Designing a minibinder against a Candidatus Uhrbacteria four-helix bundle

The target is a four-helix bundle protein from Candidatus Uhrbacteria, possibly one domain of a longer chain. Its site is a mostly helical surface where hydrophobic and aromatic side chains lie among charged and polar ones.

Target sequence: MFDFEKLVAYQKAKEVNQKIQKILIDKKINAFLRDQLYRASVSMVINIAEGTGKLSKQDRKNFYVISRGSVFECASLLELICDENIITNKELVNLKSNLEEVSRLLSGLINSFTK

Starting binder: SMSESEKKRAKHEEALEELVEVYKAVMEGESTESIKETLNEMAAKYNDSMSEVLIELFEEMIKNVRKRQ

The predicted pose of the binder on its target:
Amino acid sequence: MFDFEKLVAYQKAKEVNQKIQKILIDKKINAFLRDQLYRASVSMVINIAEGTGKLSKQDRKNFYVISRGSVFECASLLELICDENIITNKELVNLKSNLEEVSRLLSGLINSFTK
Amino acid sequence: SMSESEKKRAKHEEALEELVEVYKAVMEGESTESIKETLNEMAAKYNDSMSEVLIELFEEMIKNVRKRQ
Repeated sequence: MFDFEKLVAYQKAKEVNQKIQKILIDKKINAFLRDQLYRASVSMVINIAEGTGKLSKQDRKNFYVISRGSVFECASLLELICDENIITNKELVNLKSNLEEVSRLLSGLINSFTK
Repeated sequence: SMSESEKKRAKHEEALEELVEVYKAVMEGESTESIKETLNEMAAKYNDSMSEVLIELFEEMIKNVRKRQ
């Protein structure tokens, strides 16, 4: 078992990514929004995994910062998709709640780097 | 020159772009067999924890595509 598999942030990010991937498959979304959301959602997950690597603390922190940026991008793209009536407002609120949890966990990881 | 983190980020960005291109091809109707060939090429190219995550995310994509069928 890799170290990143034990992180709650990674587990929650994977769960959100799975929900996003289902939307991307099940809903008809214009190609640009679809592809941008896929990219952001995958980036969110893989940057957490990279942040657990054998690197300096600053380098590890930088990966978590990038992941958090991807979380914000996912939320923004989901709002645009909701504006097009592709997902409901209830679905948007639920997804944003999950993304906010990932963001808080990432902020905790980022702030834990004191040396 | 570049830190190990910067080098790893560059390979990471390349891998992400490759995965996005595979995803686009899948959404345009590319066969699941040619996708498996692409996965094998990506796995051979990236040989670390990145490869493990990429394989997992790629298999999630394949699973979701098959549910559409």

The 69-residue binder met this surface with its first and third helices. All structures and binding effects here were computed, not measured. Each mutant was made from, and compared with, the best design so far, called the reference.

1. For Leu16→Asn, Glu17→Asp and Glu60→Ile together, predicted binding was sharply down. In the binder's first helix, Leu16 had packed against target Arg39, Val42 and Ile46, while Glu17 grazed Arg39. In the third, Glu60 had hydrogen-bonded to target Gln18. The mutant had no reliable pose. A polar group facing hydrophobic residues could have hurt, as could the missing hydrogen bond.

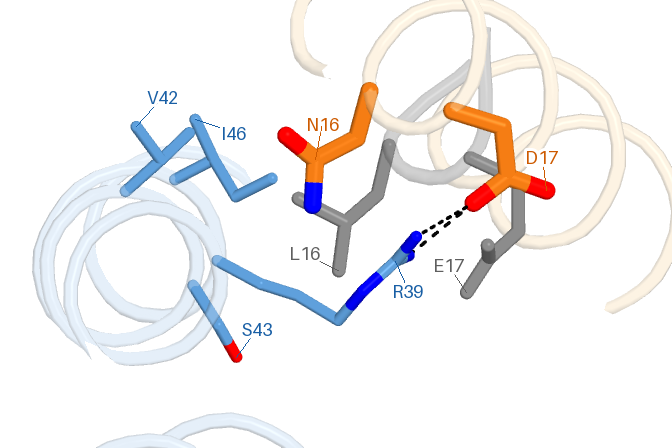
Leu16→Asn and Glu17→Asp near target Arg39, Val42 and Ile46, with old side chains in gray, new ones in orange and target residues in blue. Throughout, dashed lines are the polar contacts of just the one model drawn; the discussion ignores those that don't recur across predictions.

2. Ser5→Asp, Lys24→Tyr and Met50→Val were likely a large setback. Binder Ser5, Lys24 and Met50 had rested against target Asp59, Asp35 and Glu50, respectively, and the mutant could not be placed with confidence. All three partners are acidic, so adding a negative charge and removing a positive one may have been unfavorable, though neither was tested alone.

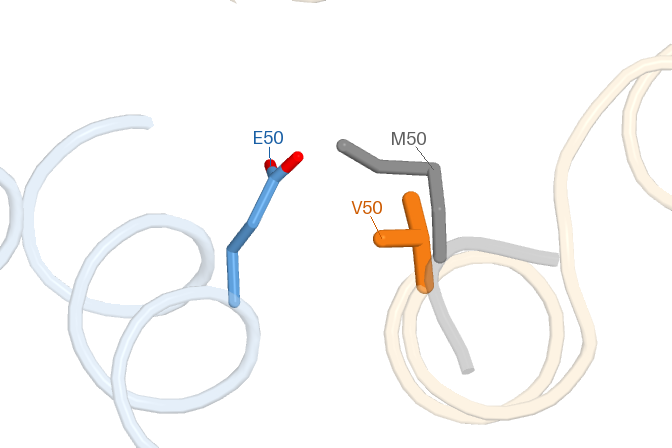
Met50→Val beside target Glu50.

3. Predicted binding with Glu17→Leu worsened. The binder's glutamate had only brushed target Arg39, yet replacing it left no dependable pose. An acid near an arginine can attract it without close packing, and leucine presumably gave up that attraction.

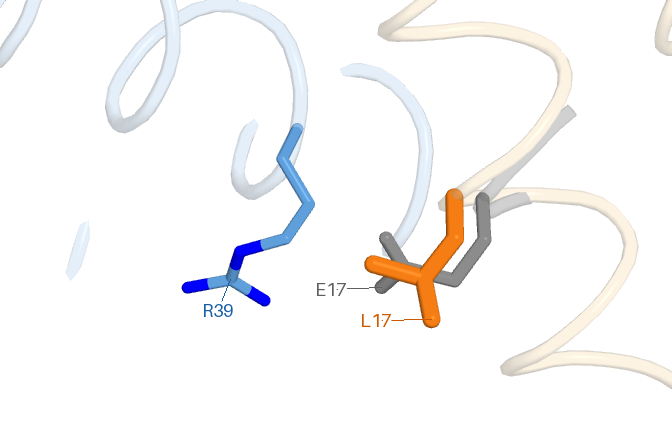
Glu17→Leu beside target Arg39.

4. Against the reference, Leu19→Gln was predicted to perform about equally. Leucine, in the binder's first helix, had packed on target Tyr38 and Val42. Glutamine lost Val42 but stayed against Tyr38 and hydrogen-bonded to it, so the new polar contact may have offset the lost packing.

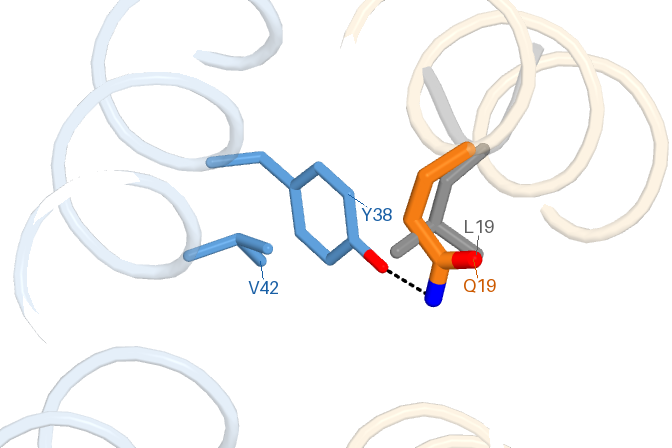
Leu19→Gln with target Tyr38 and Val42.

5. The computed call for Glu13→Ile, Met61→Leu and Asn64→Pro was much weaker binding, with no trustworthy pose. Binder Glu13 had lacked a steady partner, Met61 had lightly touched target Gln21 and Tyr38, and Asn64 had skimmed Gln21, Lys22 and Ile25. Proline cannot donate a backbone hydrogen bond and may have distorted the third helix, but the other mutations could also have contributed.

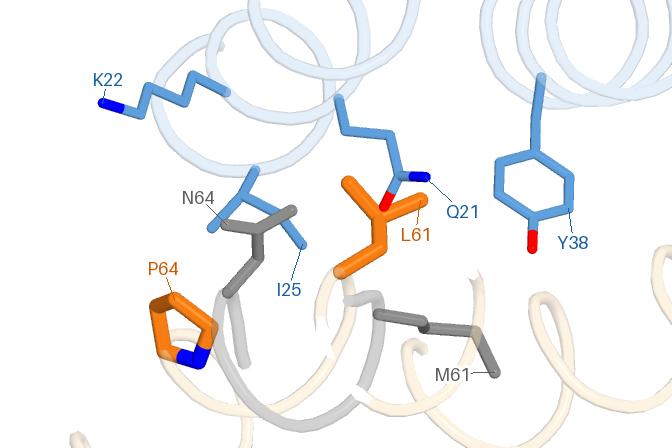
Met61→Leu and Asn64→Pro, laid onto the earlier design's pose, near target Gln21, Lys22, Ile25 and Tyr38.

6. Lys8→Pro was likely a wash. Binder Lys8 had formed a salt bridge with target Glu50, whereas proline packed on target Phe63. The salt bridge therefore looked dispensable, and a proline this early in the first helix may have disturbed little structure.

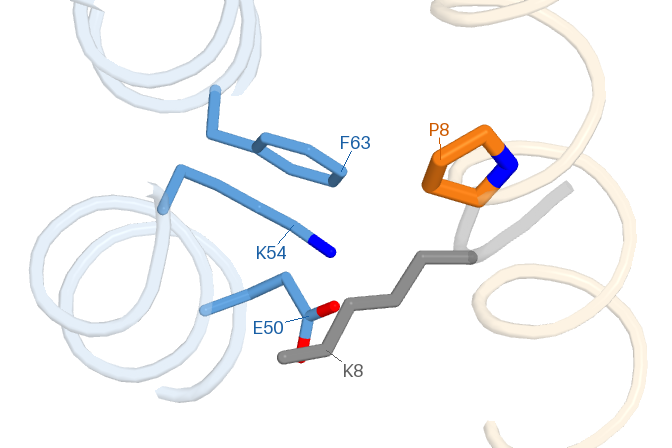
Lys8→Pro with target Glu50, Lys54 and Phe63.

7. Modelled binding with Glu17→Ile fell. As with leucine, the light contact with target Arg39 gave way to an uncertain pose. The similar result for two differently shaped hydrophobic side chains suggested that losing the acid was the shared problem.

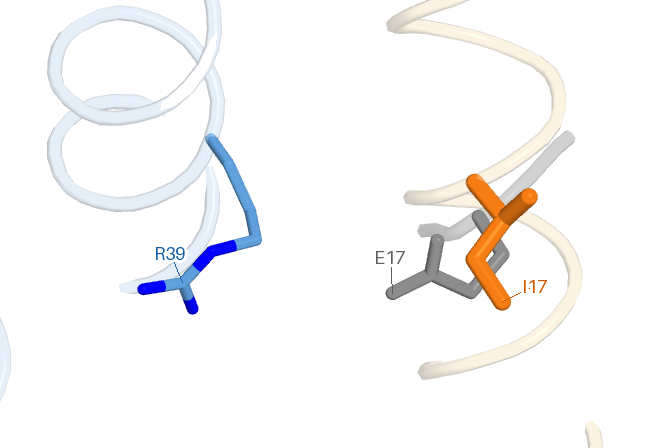
Glu17→Ile beside target Arg39.

8. The set Ser5→Asn, Glu13→Gln and Arg68→Phe was predicted to underperform the reference. Binder Ser5 had sat against target Asp59 and Arg68 against target Ile25, while Glu13 had no persistent contact. No convincing pose emerged, and the old contacts did not reveal which mutation mattered.

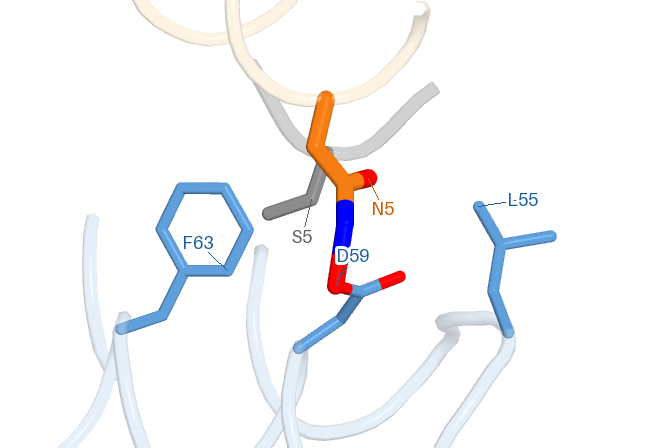
Ser5→Asn near target Leu55, Asp59 and Phe63.

9. For Glu60→Gly, predicted binding was down, and the pose became unreliable. The binder's glutamate had packed against target Gln18 and hydrogen-bonded to it. Glycine has no side chain for either job and also tends to loosen helices, so the cost could have come from the interface, the fold or both.

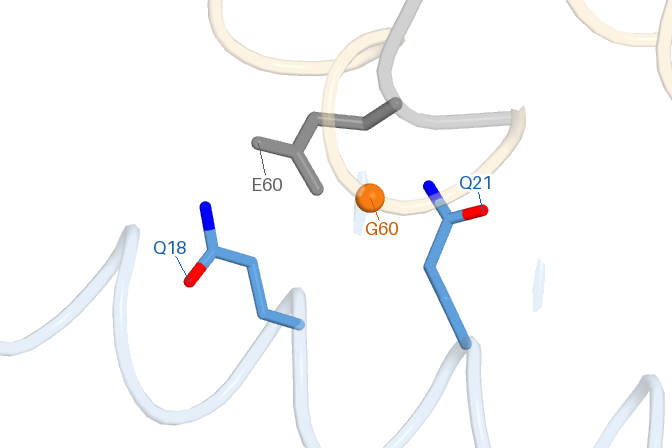
Glu60→Gly near target Gln18 and Gln21.

10. Leu16→Ala with Tyr23→Phe was likely an improvement, and this mutant became the reference. Alanine only grazed target Arg39, Val42 and Ile46, where leucine had packed. Phenylalanine kept tyrosine's contacts with target Arg34 and Tyr38 but exchanged Asp35 for Leu24, and binder Val20 picked up Asp35. Dropping the hydroxyl may have suited the ring to a more hydrophobic spot, and alanine may have eased the fit. Their contributions were not separated.

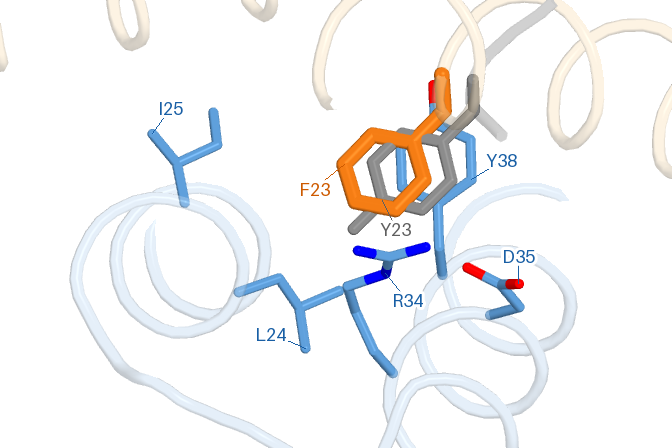
Tyr23→Phe among target Leu24, Ile25, Arg34, Asp35 and Tyr38.

11. Predicted binding with His12→Asn, Glu17→Asp and Glu60→Gln improved, and all three were carried forward. In the reference, binder His12 had hydrogen-bonded to target Glu50 and packed on it and Phe63. Asparagine packed on Ile46 and Glu50 and hydrogen-bonded to Asn47. Asp17 turned a glancing contact with target Arg39 into a salt bridge, while Gln60 touched target Gln18 more lightly than glutamate had and brushed Gln21. Binder Ala16, Glu56 and Met61 gained packing on target Arg39, Lys14 and Gln21, respectively. The salt bridge plausibly helped, although Asp17 was never isolated and had also appeared in mutant 1.

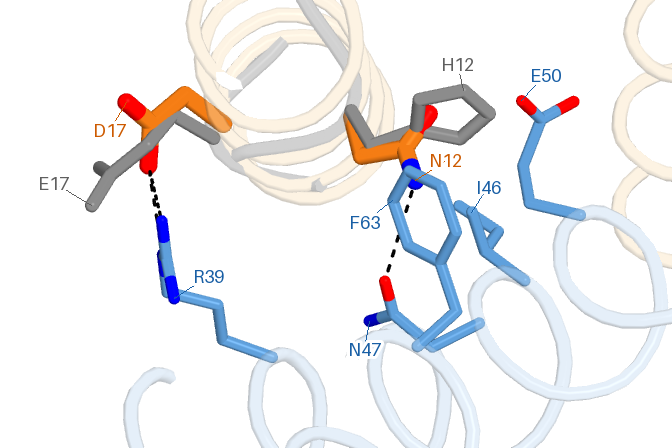
His12→Asn and Glu17→Asp with target Arg39, Ile46, Asn47, Glu50 and Phe63.

12. Arg68→Gln was predicted to roughly match the reference and was not kept. Near the binder's C-terminus, arginine had packed on target Ile25 and hydrogen-bonded to its backbone. Glutamine kept that packing, reached target Asp26 and hydrogen-bonded there instead, apparently an even trade.

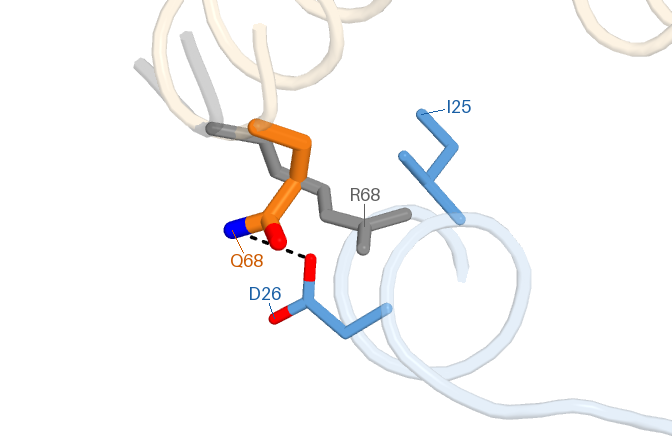
Arg68→Gln with target Ile25 and Asp26.

13. The computed call for Lys8→Arg plus Arg68→Tyr was flat binding. Binder Lys8 had by then been resting on target Leu55 and Phe63. Arginine kept Leu55 and made a salt bridge with target Glu50. Tyr68 lost the backbone hydrogen bond and only skimmed target Ile25 and Asp26. Either the effects cancelled or neither mattered much.

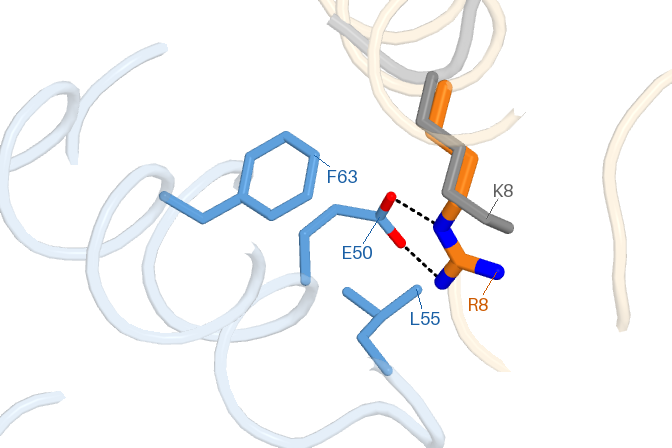
Lys8→Arg with target Glu50, Leu55 and Phe63.

14. Ser49→Asn with Met50→Tyr, both in the third helix, was likely a major setback. Asparagine kept serine's packing on target Phe2 and Phe4 and added contact with Ala49, including a hydrogen bond to its backbone. Tyrosine, like methionine, lay against target Ile46 and Glu50. Elsewhere, binder Val53 gained target Ile46, but Met27 lost target Arg34 and Met61 lost target Gln21. The local contacts did not explain the drop, though the bulkier pair may have shifted the binder at the expense of the far end.

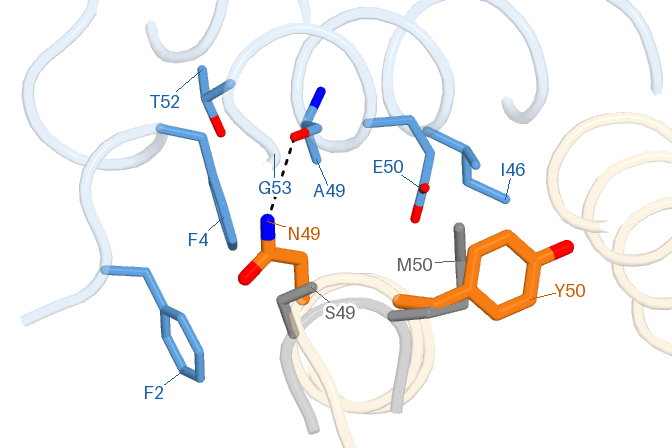
Ser49→Asn and Met50→Tyr near target Phe2, Phe4, Ile46, Ala49 and Glu50.

15. Predicted binding with Phe23→Ile and Asp48→Leu worsened greatly, leaving no credible pose. Binder Phe23 had fitted against target Leu24, Arg34 and Tyr38, and Asp48 against target Phe2. Isoleucine may have been a poor substitute for a broad, flat ring, but a cost from Leu48 could not be excluded.

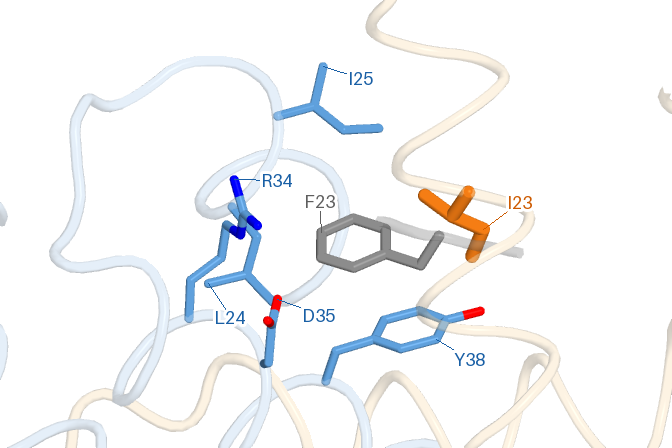
Phe23→Ile, laid onto the earlier design's pose, among target Leu24, Ile25, Arg34, Asp35 and Tyr38.

16. The set Ala16→Trp, Lys67→Tyr and Arg68→Asp was predicted to fall far short of the reference, and its pose was uncertain. Binder Ala16 had packed on target Arg39, where tryptophan may not have fitted. Tyr67 removed a positive charge near target Lys22, seemingly a benefit, while Asp68 replaced the arginine holding target Ile25 with an acid near target Asp26. Crowding and repulsion were both plausible causes.

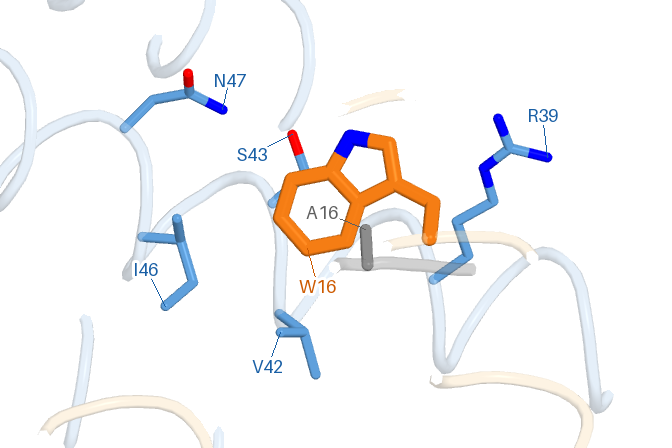
Ala16→Trp near target Arg39, Val42, Ser43, Ile46 and Asn47.

17. For Asp17→Asn and Lys24→Trp, modelled binding was down. Asparagine lost the salt bridge and barely reached target Arg39. Where lysine had packed on target Asp35, tryptophan hydrogen-bonded to it and lay against Arg34. Binder Ala16, Val20 and Phe23 gained packing, but Met27 lost target Arg34 and Arg68 lost its bond to the target's Ile25 backbone. The result fitted a preference for an acid at binder position 17, though tryptophan may have shared the blame.

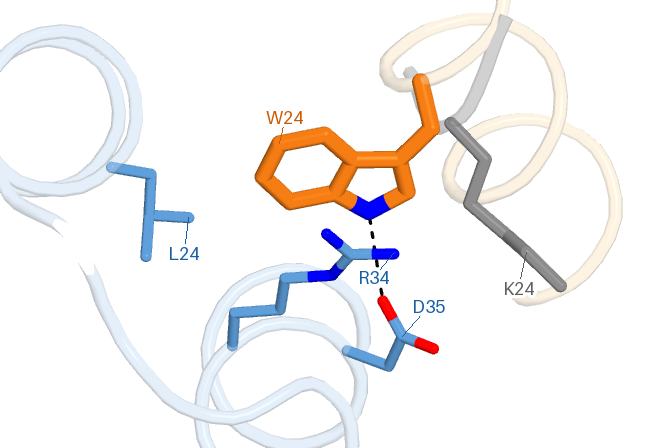
Lys24→Trp with target Leu24, Arg34 and Asp35.

18. Leu19→Met was likely an improvement and was kept. Methionine packed on target Val42 just as leucine had in the reference, while binder Asn12 and Met50 both lost their packing on target Glu50. These contacts did not explain the gain, although a flexible, unbranched side chain may have settled more comfortably against the valine.

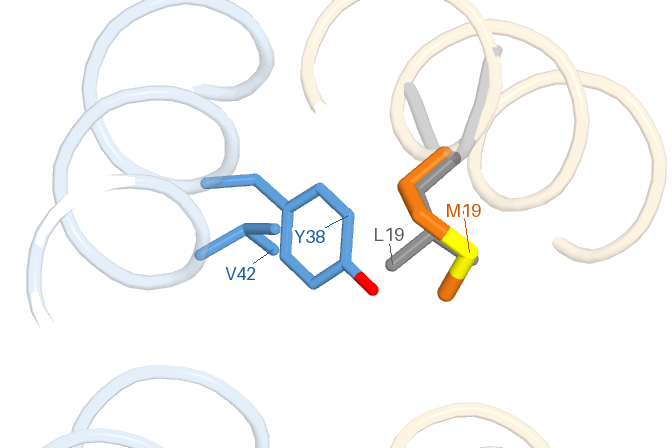
Leu19→Met with target Tyr38 and Val42.

Mutant 18 was the best design overall, with a confidently modelled interface and far better predicted binding than the start. It carried His12→Asn, Leu16→Ala, Glu17→Asp, Leu19→Met, Tyr23→Phe and Glu60→Gln.

Final binder: SMSESEKKRAKNEEAADEMVEVFKAVMEGESTESIKETLNEMAAKYNDSMSEVLIELFEQMIKNVRKRQ

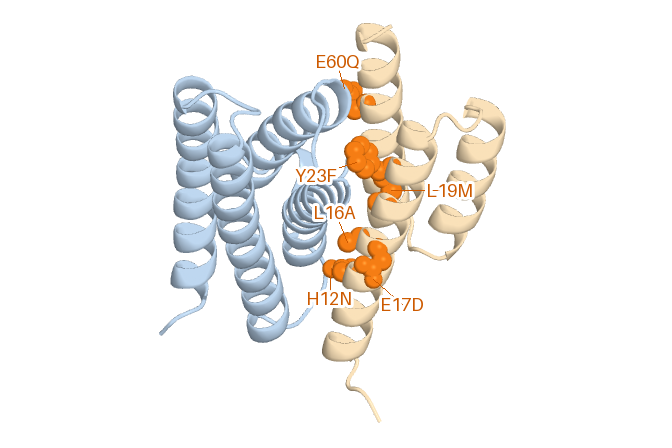
The whole final complex, with the target in pale blue, the binder in pale orange and the side chains that differ from the start as orange spheres.

On the binder's first helix, the predictions favored an acid at position 17 facing target Arg39, which Glu13 also paired with in the final model. They favored methionine at 19 against target Val42, a gain shown by a single mutation. With less certainty, because the mutations came in groups, they favored phenylalanine at 23 against target Leu24, Arg34 and Tyr38, a small alanine at 16, and asparagine at 12 bonding to target Asn47.

On the third helix, the favored design kept Ser49 by target Phe2 and Phe4, Met50 on target Ile46, and a polar side chain at 60 beside target Gln18. Binder Val53 and Leu57 added hydrophobic packing and Glu56 paired with target Lys14, but those three were never varied. Positions 8 and 68 tolerated some substitutions.

The predictions argued most directly against leucine or isoleucine at binder position 17 and glycine at 60. Grouped mutations also cast suspicion on tryptophan at 16, isoleucine at 23, proline at 64, a bulkier pair at 49 and 50, and new acids facing the target's acidic residues. An added hydrogen bond or salt bridge was not enough to ensure better predicted binding.